# A nanobody interface with molybdopterin-guanine dinucleotide biosynthesis protein A

Target, from Paenibacillus: MLSGVILAGGNHGSTKGESTVFRRIQGETLLQRQIREMRKCCGEITIVADDPRPFLRQVDRDIRIITDYYVGKGMLGGMHAGLSLSKHRAVWIIGCHMPYPSVDAAELMALRLEEGLDAVLPMIGGRLHPLHGIYDRSCAVYFGQFLENGHTEADGLVHQLRYQAVAETDFGYQGMDVGFVRTLEEGGEALTGFLAGEGQASKSFK

Starting nanobody: EVQLVESGGGVVQPGGSLRLSCVASRIISGGNLMAWYRQTPGNQRDWLATIFSSGLLSYADSVKGRFTVSRDNAKNTVYLQMNSLRPEDTALYYCRDVWRDYWGQGTLVTVSS

Predicted starting complex, target first:
């Protein structure tokens, strides 16, 4: 069983604009699309938001809404909070700008979350995509330690994780397209994907 | 709690066919990732096929083209159609609910000369 975590965005919530998850494609919000896909494999879903108030009437009662433990630490704070409160070992984390999350990609990556790995992440177009990834909830400790030491750079933390990359060719071999890493334009590059050093993976990488 | 029951095993001649069934005791919620395995003398379980929650199918190279997995959600049943059976396909066959880590008790397939 997977735990699902949706990072609903780091906007301060003081603007008249809404979080990107409320933008619509074909009559649905990104949030509705994300929840629908995650319900196919997740036993629970958690939304991490700076301000929970916009969500209180937008989602079913069984969906948990939380805020960051490390206030003001952006994406890493949200990931730490989501991992820390997840009930299942394998945690599917997606970013707010992702309209096409894939249960098939999540399930494939979760099957490859071997003992000793912190994460399984897609490597698509030469980029690592941490905001559609599978994480072992136990790696929340490393997120917490990284943030308590004053670090906020996502690249720095990802390089310290024991991860396996799943390449575009691996998804293709399974009959999967890789459109799940596309993001809604807007919101900046910090939410699209990280360069993780070409070809780098966990120490078990061949 | 879900119980899985495999059936359809038996004795068949080389080149023959069998259809295995795996019935779940009730509707599975929160994910429907099912797989087939077999265990040969030597006490190793080998993965054979997976049916993903979307219905996407994946097969081990050793059985690709000979075995077909399918699902009937109305009957809470997953099937393994096995064609062109060989003596080395003799094994105890298991279905698995992958996310909940439920296993059936297995059904024996014997391909005898």
């Amino acid at each position: 069983m997977l735990s699902g975590v949706i990072l609903a965005g780091g906007n301060h919530g003081s603007t008249k604009g809404e979080s990107t998850v409320f933008r619509r494609i074909q009559g649905e919000t990104l949030l509705q699309r994300q929840i629908r896909e995650m319900r196919k494999c997740c036993g629970e879903i958690t939304i991490v938001a700076d301000d929970p108030r916009p969500f209180l009437r937008q989602v079913d009662r069984d969906i948990r809404i939380i805020t960051d433990y490390y206030v003001g630490k952006g994406m890493l704070g949200g990931m730490h909070a989501g991992l820390s409160l997840s009930k299942h070992r394998a945690v599917w984390i997606i970013g707010c700008h992702m309209p096409y999350p894939s249960v098939d990609a999540a399930e494939l990556m979760a099957l490859r979350l071997e003992e000793g790995l912190d994460a399984v992440l897609p490597m698509i177009g030469g980029r690592l995509h941490p905001l559609h990834g599978i994480y072992d909830r136990s790696c929340a400790v490393y997120f917490g330690q990284f943030l308590e030491n004053g670090h906020t750079e996502a690249d720095g933390l990802v390089h310290q994780l024991r991860y396996q990359a799943v390449a575009e060719t691996d998804f293709g071999y399974q009959g999967m397209d890789v459109g799940f890493v596309r993001t809604l334009e807007e919101g900046g590059e910090a939410l699209t994907g990280f360069l993780a050093g070409e070809g780098q993976a966990s120490k078990s990488f061949k | 709690e879900v119980q899985l029951v495999e059936s359809g095993g038996g004795v068949v001649q080389p080149g023959g066919s069998l259809r295995l069934s795996c019935v779940a005791s009730r509707i599975i919620s929160g994910g429907n990732l099912m797989a087939w395995y077999r265990q040969t003398p030597g006490n190793q379980r080998d993965w054979l096929a997976t049916i993903f929650s979307s219905g996407l199918l994946s097969y081990a190279d050793s059985v690709k083209g000979r075995f077909t997995v399918s699902r009937d959600n109305a009957k809470n049943t997953v099937y393994l159609q096995m064609n062109s059976l060989r003596p080395e396909d003799t094994a105890l066959y298991y279905c698995r609910d992958v996310w909940r880590d439920y296993w059936g008790q297995g059904t024996l397939v014997t391909v005898s000369s």

The site centred on a helical stretch of the target containing Asp104, Glu107, Leu108 and Leu111, bordered by Met1, Lys40 and the segment from Tyr173 to Met176. All three of the binder's complementarity-determining regions (CDRs) touched it. Residues are numbered sequentially along each chain, without an antibody numbering scheme.

All structures and binding changes were computed, and none was measured in the laboratory. Each mutant was compared with its parent, the best design up to that point.

## CDR2 and CDR3 against the helix

The first mutant had alanine in place of Ser54 in CDR2 and tyrosine in place of Val98 in CDR3. The serine had hydrogen-bonded to the target's Asp104, and the valine had rested on its Leu111. In this binder, the pair boosted predicted binding, and the mutant became the parent. Ala54 touched the target's Val103 and bonded to Asp104 through its backbone, while Tyr98 stayed on Leu111. Better nonpolar contact at either position could explain the gain.

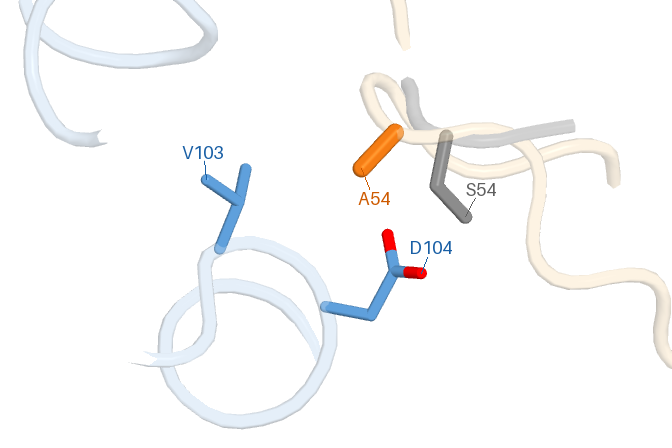
Alanine in place of Ser54 near the target's Val103 and Asp104, with the old side chain gray, the new one orange and target residues blue. Throughout, dashed lines are the polar contacts of just the one model drawn; the discussion ignores those that don't recur across predictions.

Next came alanine in place of Leu56, a CDR2 residue that lay against the target's Asp104, Gln174 and Met176. For this variant, the interface was predicted to bind better, and the mutation was kept. Ala56 gave up Gln174 but retained the other contacts, including a backbone hydrogen bond to Asp104. The binder's Phe52 now reached Met176, and Ser53 took over the Val103 contact from Ala54 and gained a backbone bond to Asp104. The smaller side chain probably let the loop settle closer.

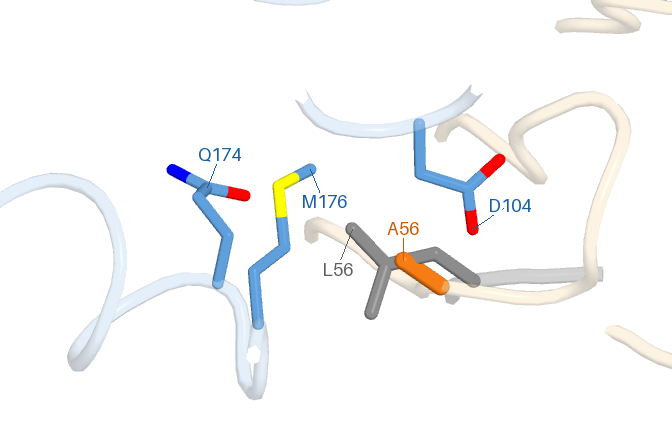
Alanine in place of Leu56, with the target's Asp104, Gln174 and Met176.

Histidine in place of Phe52 was then combined with tyrosine in place of Trp99. Phe52 had contacted the target's Asp104, Glu107, Leu108, Leu111 and Met176. Trp99, in CDR3, had covered Met1, Ala110 and Leu111 and hydrogen-bonded to Glu107. With both mutations, the binder was predicted to grip the target far worse, and no reliable bound structure emerged. Both replacements were smaller and more polar, so either may have left hydrophobic surface poorly covered.

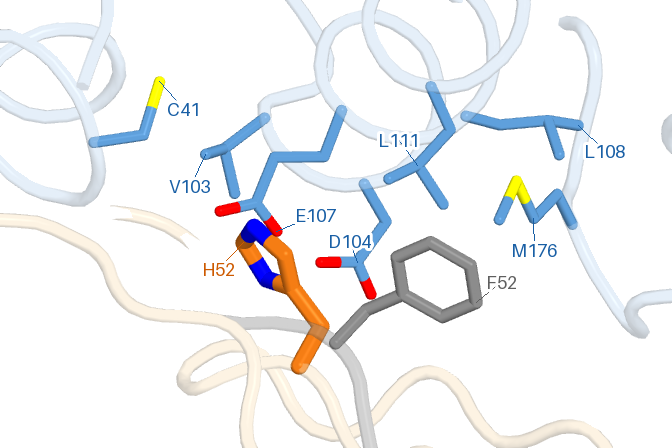
Histidine in place of Phe52, overlaid on the parent's pose, with target residues including Glu107, Leu108, Leu111 and Met176.

## The surface around Glu107 and Leu111

Another mutant carried phenylalanine in place of Leu33, which sat in CDR1 against the target's Glu107 and Leu111, and alanine in place of Ser58, which hydrogen-bonded from CDR2 to its Gln174. Engineered into the parent, these mutations preserved predicted binding and were not adopted. Phe33 kept the leucine's partners, whereas Ala58 only grazed Gln174. Either both changes were tolerated or their effects cancelled.

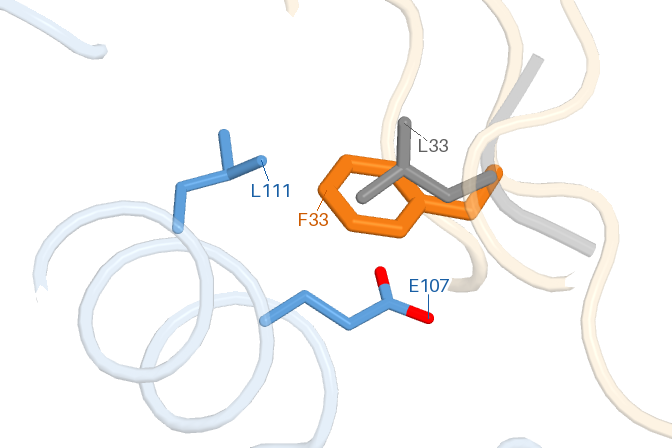
Phenylalanine in place of Leu33, with the target's Glu107 and Leu111.

Tyrosine in place of Phe52 added a hydroxyl to the ring that lay on the target's Leu108, Met176 and their neighbours. The result was likely a far poorer binder than the parent. Tyr52 touched the same residues, so the contacts did not explain the loss. One possibility was the cost of burying a hydroxyl without a hydrogen-bonding partner.

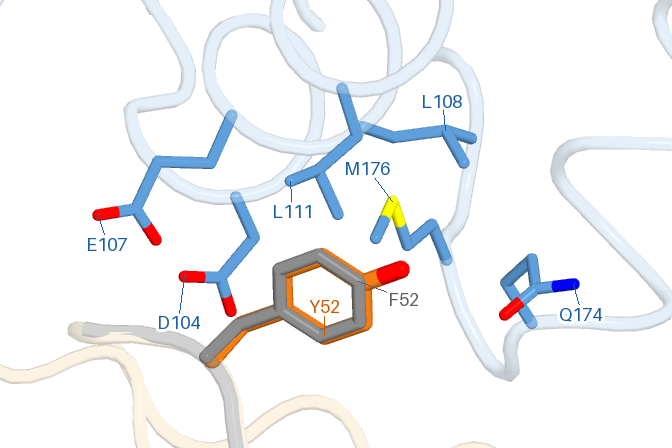
Tyrosine in place of Phe52, with the target's Asp104, Glu107, Leu108, Leu111, Gln174 and Met176.

Valine was placed at Ser29, a CDR1 residue with no steady target contact. Carrying this mutation, the binder formed a weaker predicted interaction than the parent did. Val29 made no steady contact either, leaving the cause unclear, although a branched side chain might have altered the loop's shape.

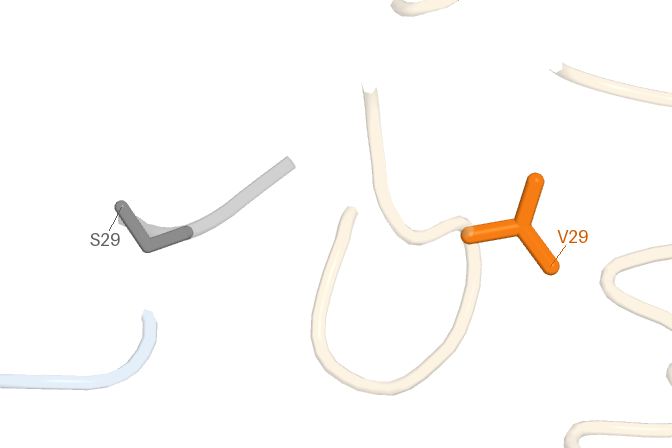
Valine in place of Ser29, with the parent overlaid on the mutant's pose and no target residue near enough to draw.

Tryptophan in place of Leu33, beside the target's Glu107 and Leu111, was paired with alanine in place of Ser58, the partner of Gln174. In this binder, the mutations sharply reduced predicted binding, and the complex could not be modelled with confidence. Ala58 had been tolerated alongside Phe33, which pointed to the tryptophan. Its double ring was probably too large for the space.

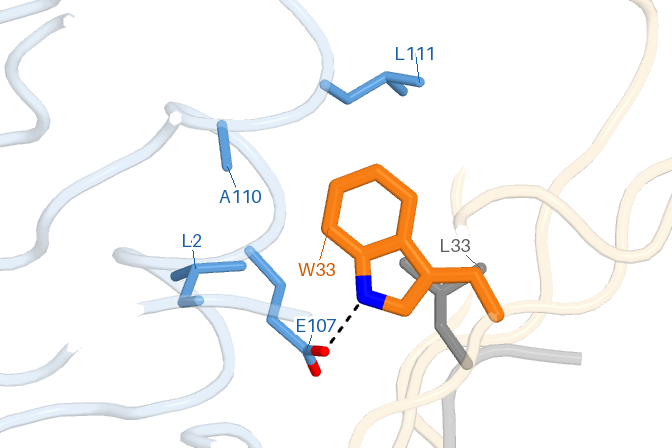
Tryptophan in place of Leu33, with the target's Leu2, Glu107, Ala110 and Leu111.

## The CDR2 turn and the edge of CDR1

Asparagine was introduced in place of Ala54, whose backbone bonded to the target's Asp104. For this variant, the interface was predicted to bind far worse, with no dependable pose. Serine and alanine had both fitted here, suggesting that the turn lay too close to the target for a larger side chain.

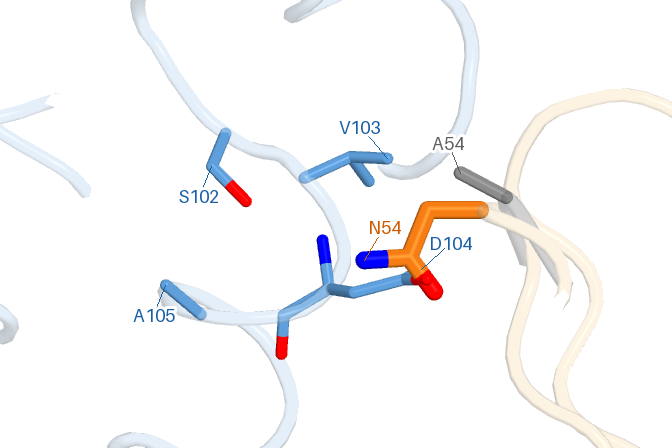
Asparagine in place of Ala54, overlaid on the parent's pose, with the target's Ser102, Val103, Asp104 and Ala105.

The following mutant had isoleucine in place of Gly30, a CDR1 residue without steady contacts, and valine in place of Ala56, which touched the target's Asp104 and Met176. With these mutations, the binder gripped the target worse in the prediction. Ile30 found no steady partner, Val56 kept the alanine's contacts, and the binder's Asn32 gained a hydrogen bond to the backbone of the target's Lys40. Crowding at position 56 would agree with the earlier preference for alanine over leucine, but the isoleucine could also have been responsible.

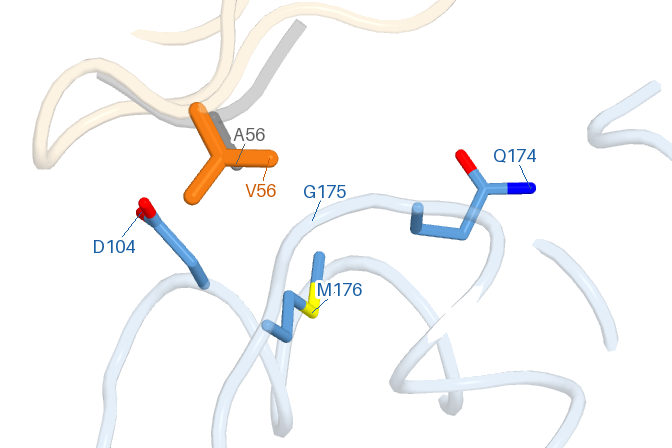
Valine in place of Ala56, with the target's Asp104, Gln174, Gly175 and Met176.

Tyrosine in place of Phe52, over the target's Leu108 and Met176, was tested again with methionine in place of Leu57, a CDR2 residue that only brushed its Gln174. Introduced into the parent, the pair loosened predicted binding. Both positions kept their contacts, while the binder's Ser53 lost touch with Val103. The decline was smaller than with tyrosine alone, for no evident structural reason.

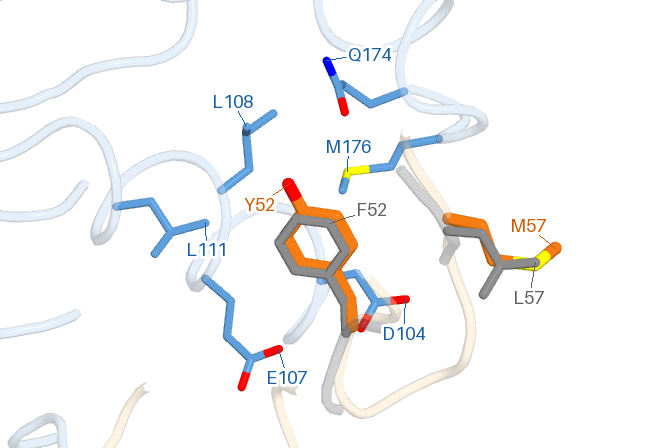
Tyrosine in place of Phe52 and methionine in place of Leu57, with target residues including Leu108, Gln174 and Met176.

Serine in place of Gly30 put a small polar group where the binder had no steady contact. This mutant was likely on par with the parent and was set aside. Ser30 also failed to engage the target, perhaps because it was too short.

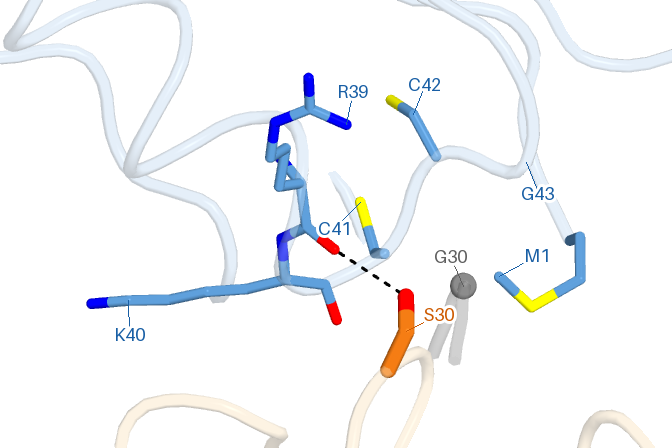
Serine in place of Gly30, with the target's Met1 and Arg39 through Gly43.

Glutamine in place of the same contact-free Gly30 was combined with threonine in place of Ser53. That serine had touched the target's Val103, bonded to Asp104 and Glu107 through its backbone, and formed a further hydrogen bond to Glu107. Carrying both mutations, the binder formed a stronger predicted interaction and became the new parent. Gln30 lay against the target's Met1 and hydrogen-bonded to the backbone of Arg39 and Cys42. Thr53 kept the serine's contacts and added packing against Lys40, whose backbone also bonded to that of the binder's Gly31. Glutamine's reach and threonine's extra methyl group may both have helped, but neither was tested alone.

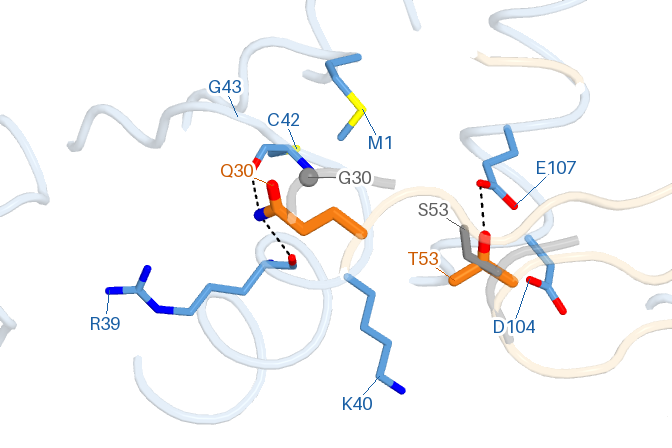
Threonine in place of Ser53 and glutamine in place of Gly30, with target residues including Met1, Arg39, Lys40, Cys42, Asp104 and Glu107.

## Contacts near Glu107, Met1 and Gln174

Glutamate in place of Thr53, which bonded to the target's Asp104 and Glu107, was paired with lysine in place of Ser58, which bonded to its Gln174. In this binder, the mutations greatly reduced predicted binding and left no trustworthy pose. Repulsion between Glu53 and the two acidic target residues was a plausible cause, although the long lysine may also have fitted poorly.

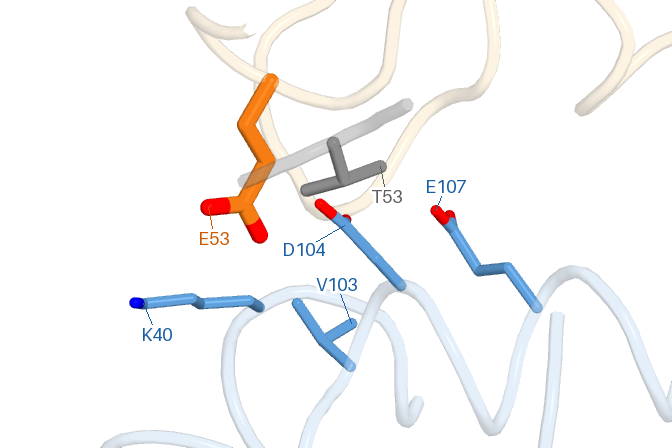
Glutamate in place of Thr53, overlaid on the parent's pose, with the target's Lys40, Val103, Asp104 and Glu107.

Serine was then put in place of Trp99, which in this parent covered the target's Met1, Leu2 and Ala110 and hydrogen-bonded to Glu107. For this variant, the interface was predicted to bind far worse. Ser99 scarcely reached Met1, and the binder's Gln30 lost its bonds to Arg39 and Cys42. The indole ring apparently supplied both a broad contact surface and support for the CDR1 contacts.

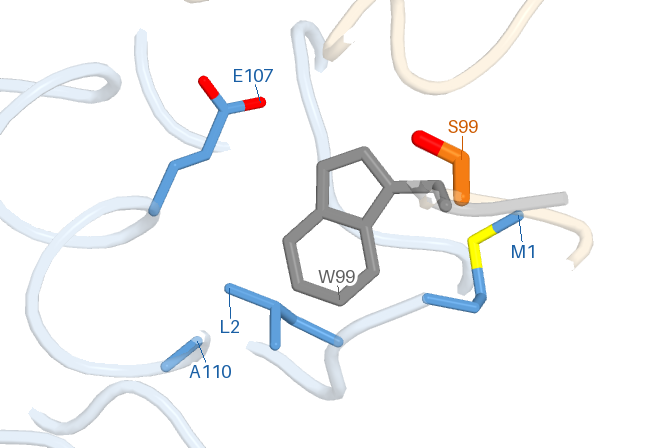
Serine in place of Trp99, with the target's Met1, Leu2, Glu107 and Ala110.

Tyrosine was tried in place of Leu57, which made only glancing contact with the target's Gln174 and Gly175. With this mutation, the binder was predicted to grip the target about the same, and the parent was retained. Tyr57 merely skimmed Gln174, suggesting that this side chain pointed largely away from the interface.

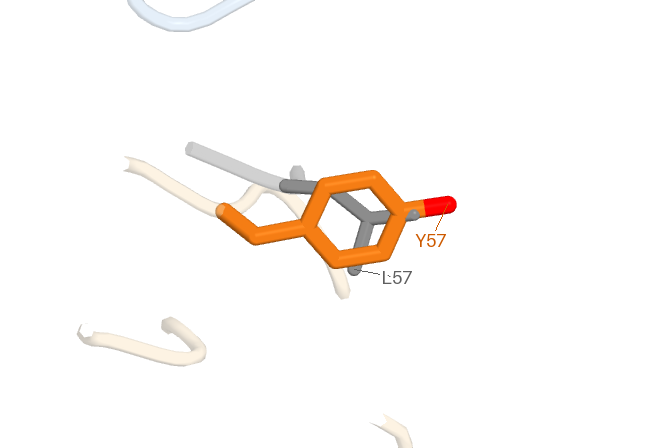
Tyrosine in place of Leu57, with no target residue near enough to draw.

## The interface as a whole

The best design carried Gln30, Thr53, Ala54, Ala56 and Tyr98. Its interface was confidently modelled, and it was predicted to bind far better than the starting nanobody.

Final sequence: EVQLVESGGGVVQPGGSLRLSCVASRIISQGNLMAWYRQTPGNQRDWLATIFTAGALSYADSVKGRFTVSRDNAKNTVYLQMNSLRPEDTALYYCRDYWRDYWGQGTLVTVSS

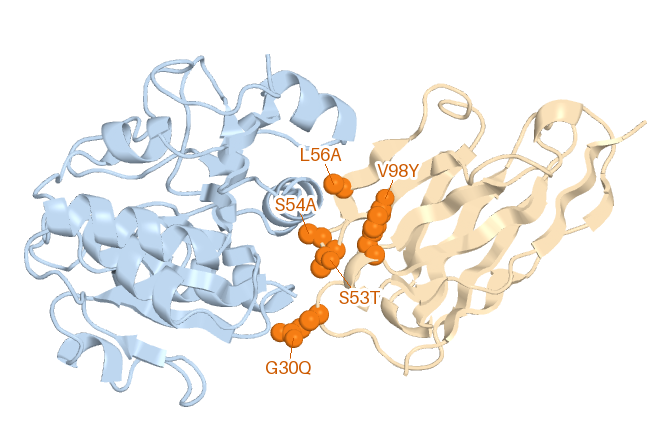
The final complex, with the target pale blue, the binder pale orange and side chains that differ from the start shown as orange spheres.

The predictions favored a binder with two aromatic anchors: phenylalanine at position 52, against the target's Leu108 and Met176, and tryptophan at 99, covering Met1, Leu2 and Ala110 while bonding to Glu107. They also favored a compact CDR2 turn that offered its backbone to Asp104, with a small hydroxyl-bearing residue at 53 for Glu107 and alanines at 54 and 56. Glutamine at 30 reached the target's backbone at Arg39 and Cys42, and Tyr98 covered Leu111, although each was favored only as part of a pair. Leucine or phenylalanine suited position 33, and position 57 appeared permissive.

The predictions argued against polar rings at 52, a small residue at 99, tryptophan at 33, valine at 29 and added bulk at 54 or 56. Less directly, they also disfavored a negative charge at 53, facing the target's Asp104 and Glu107.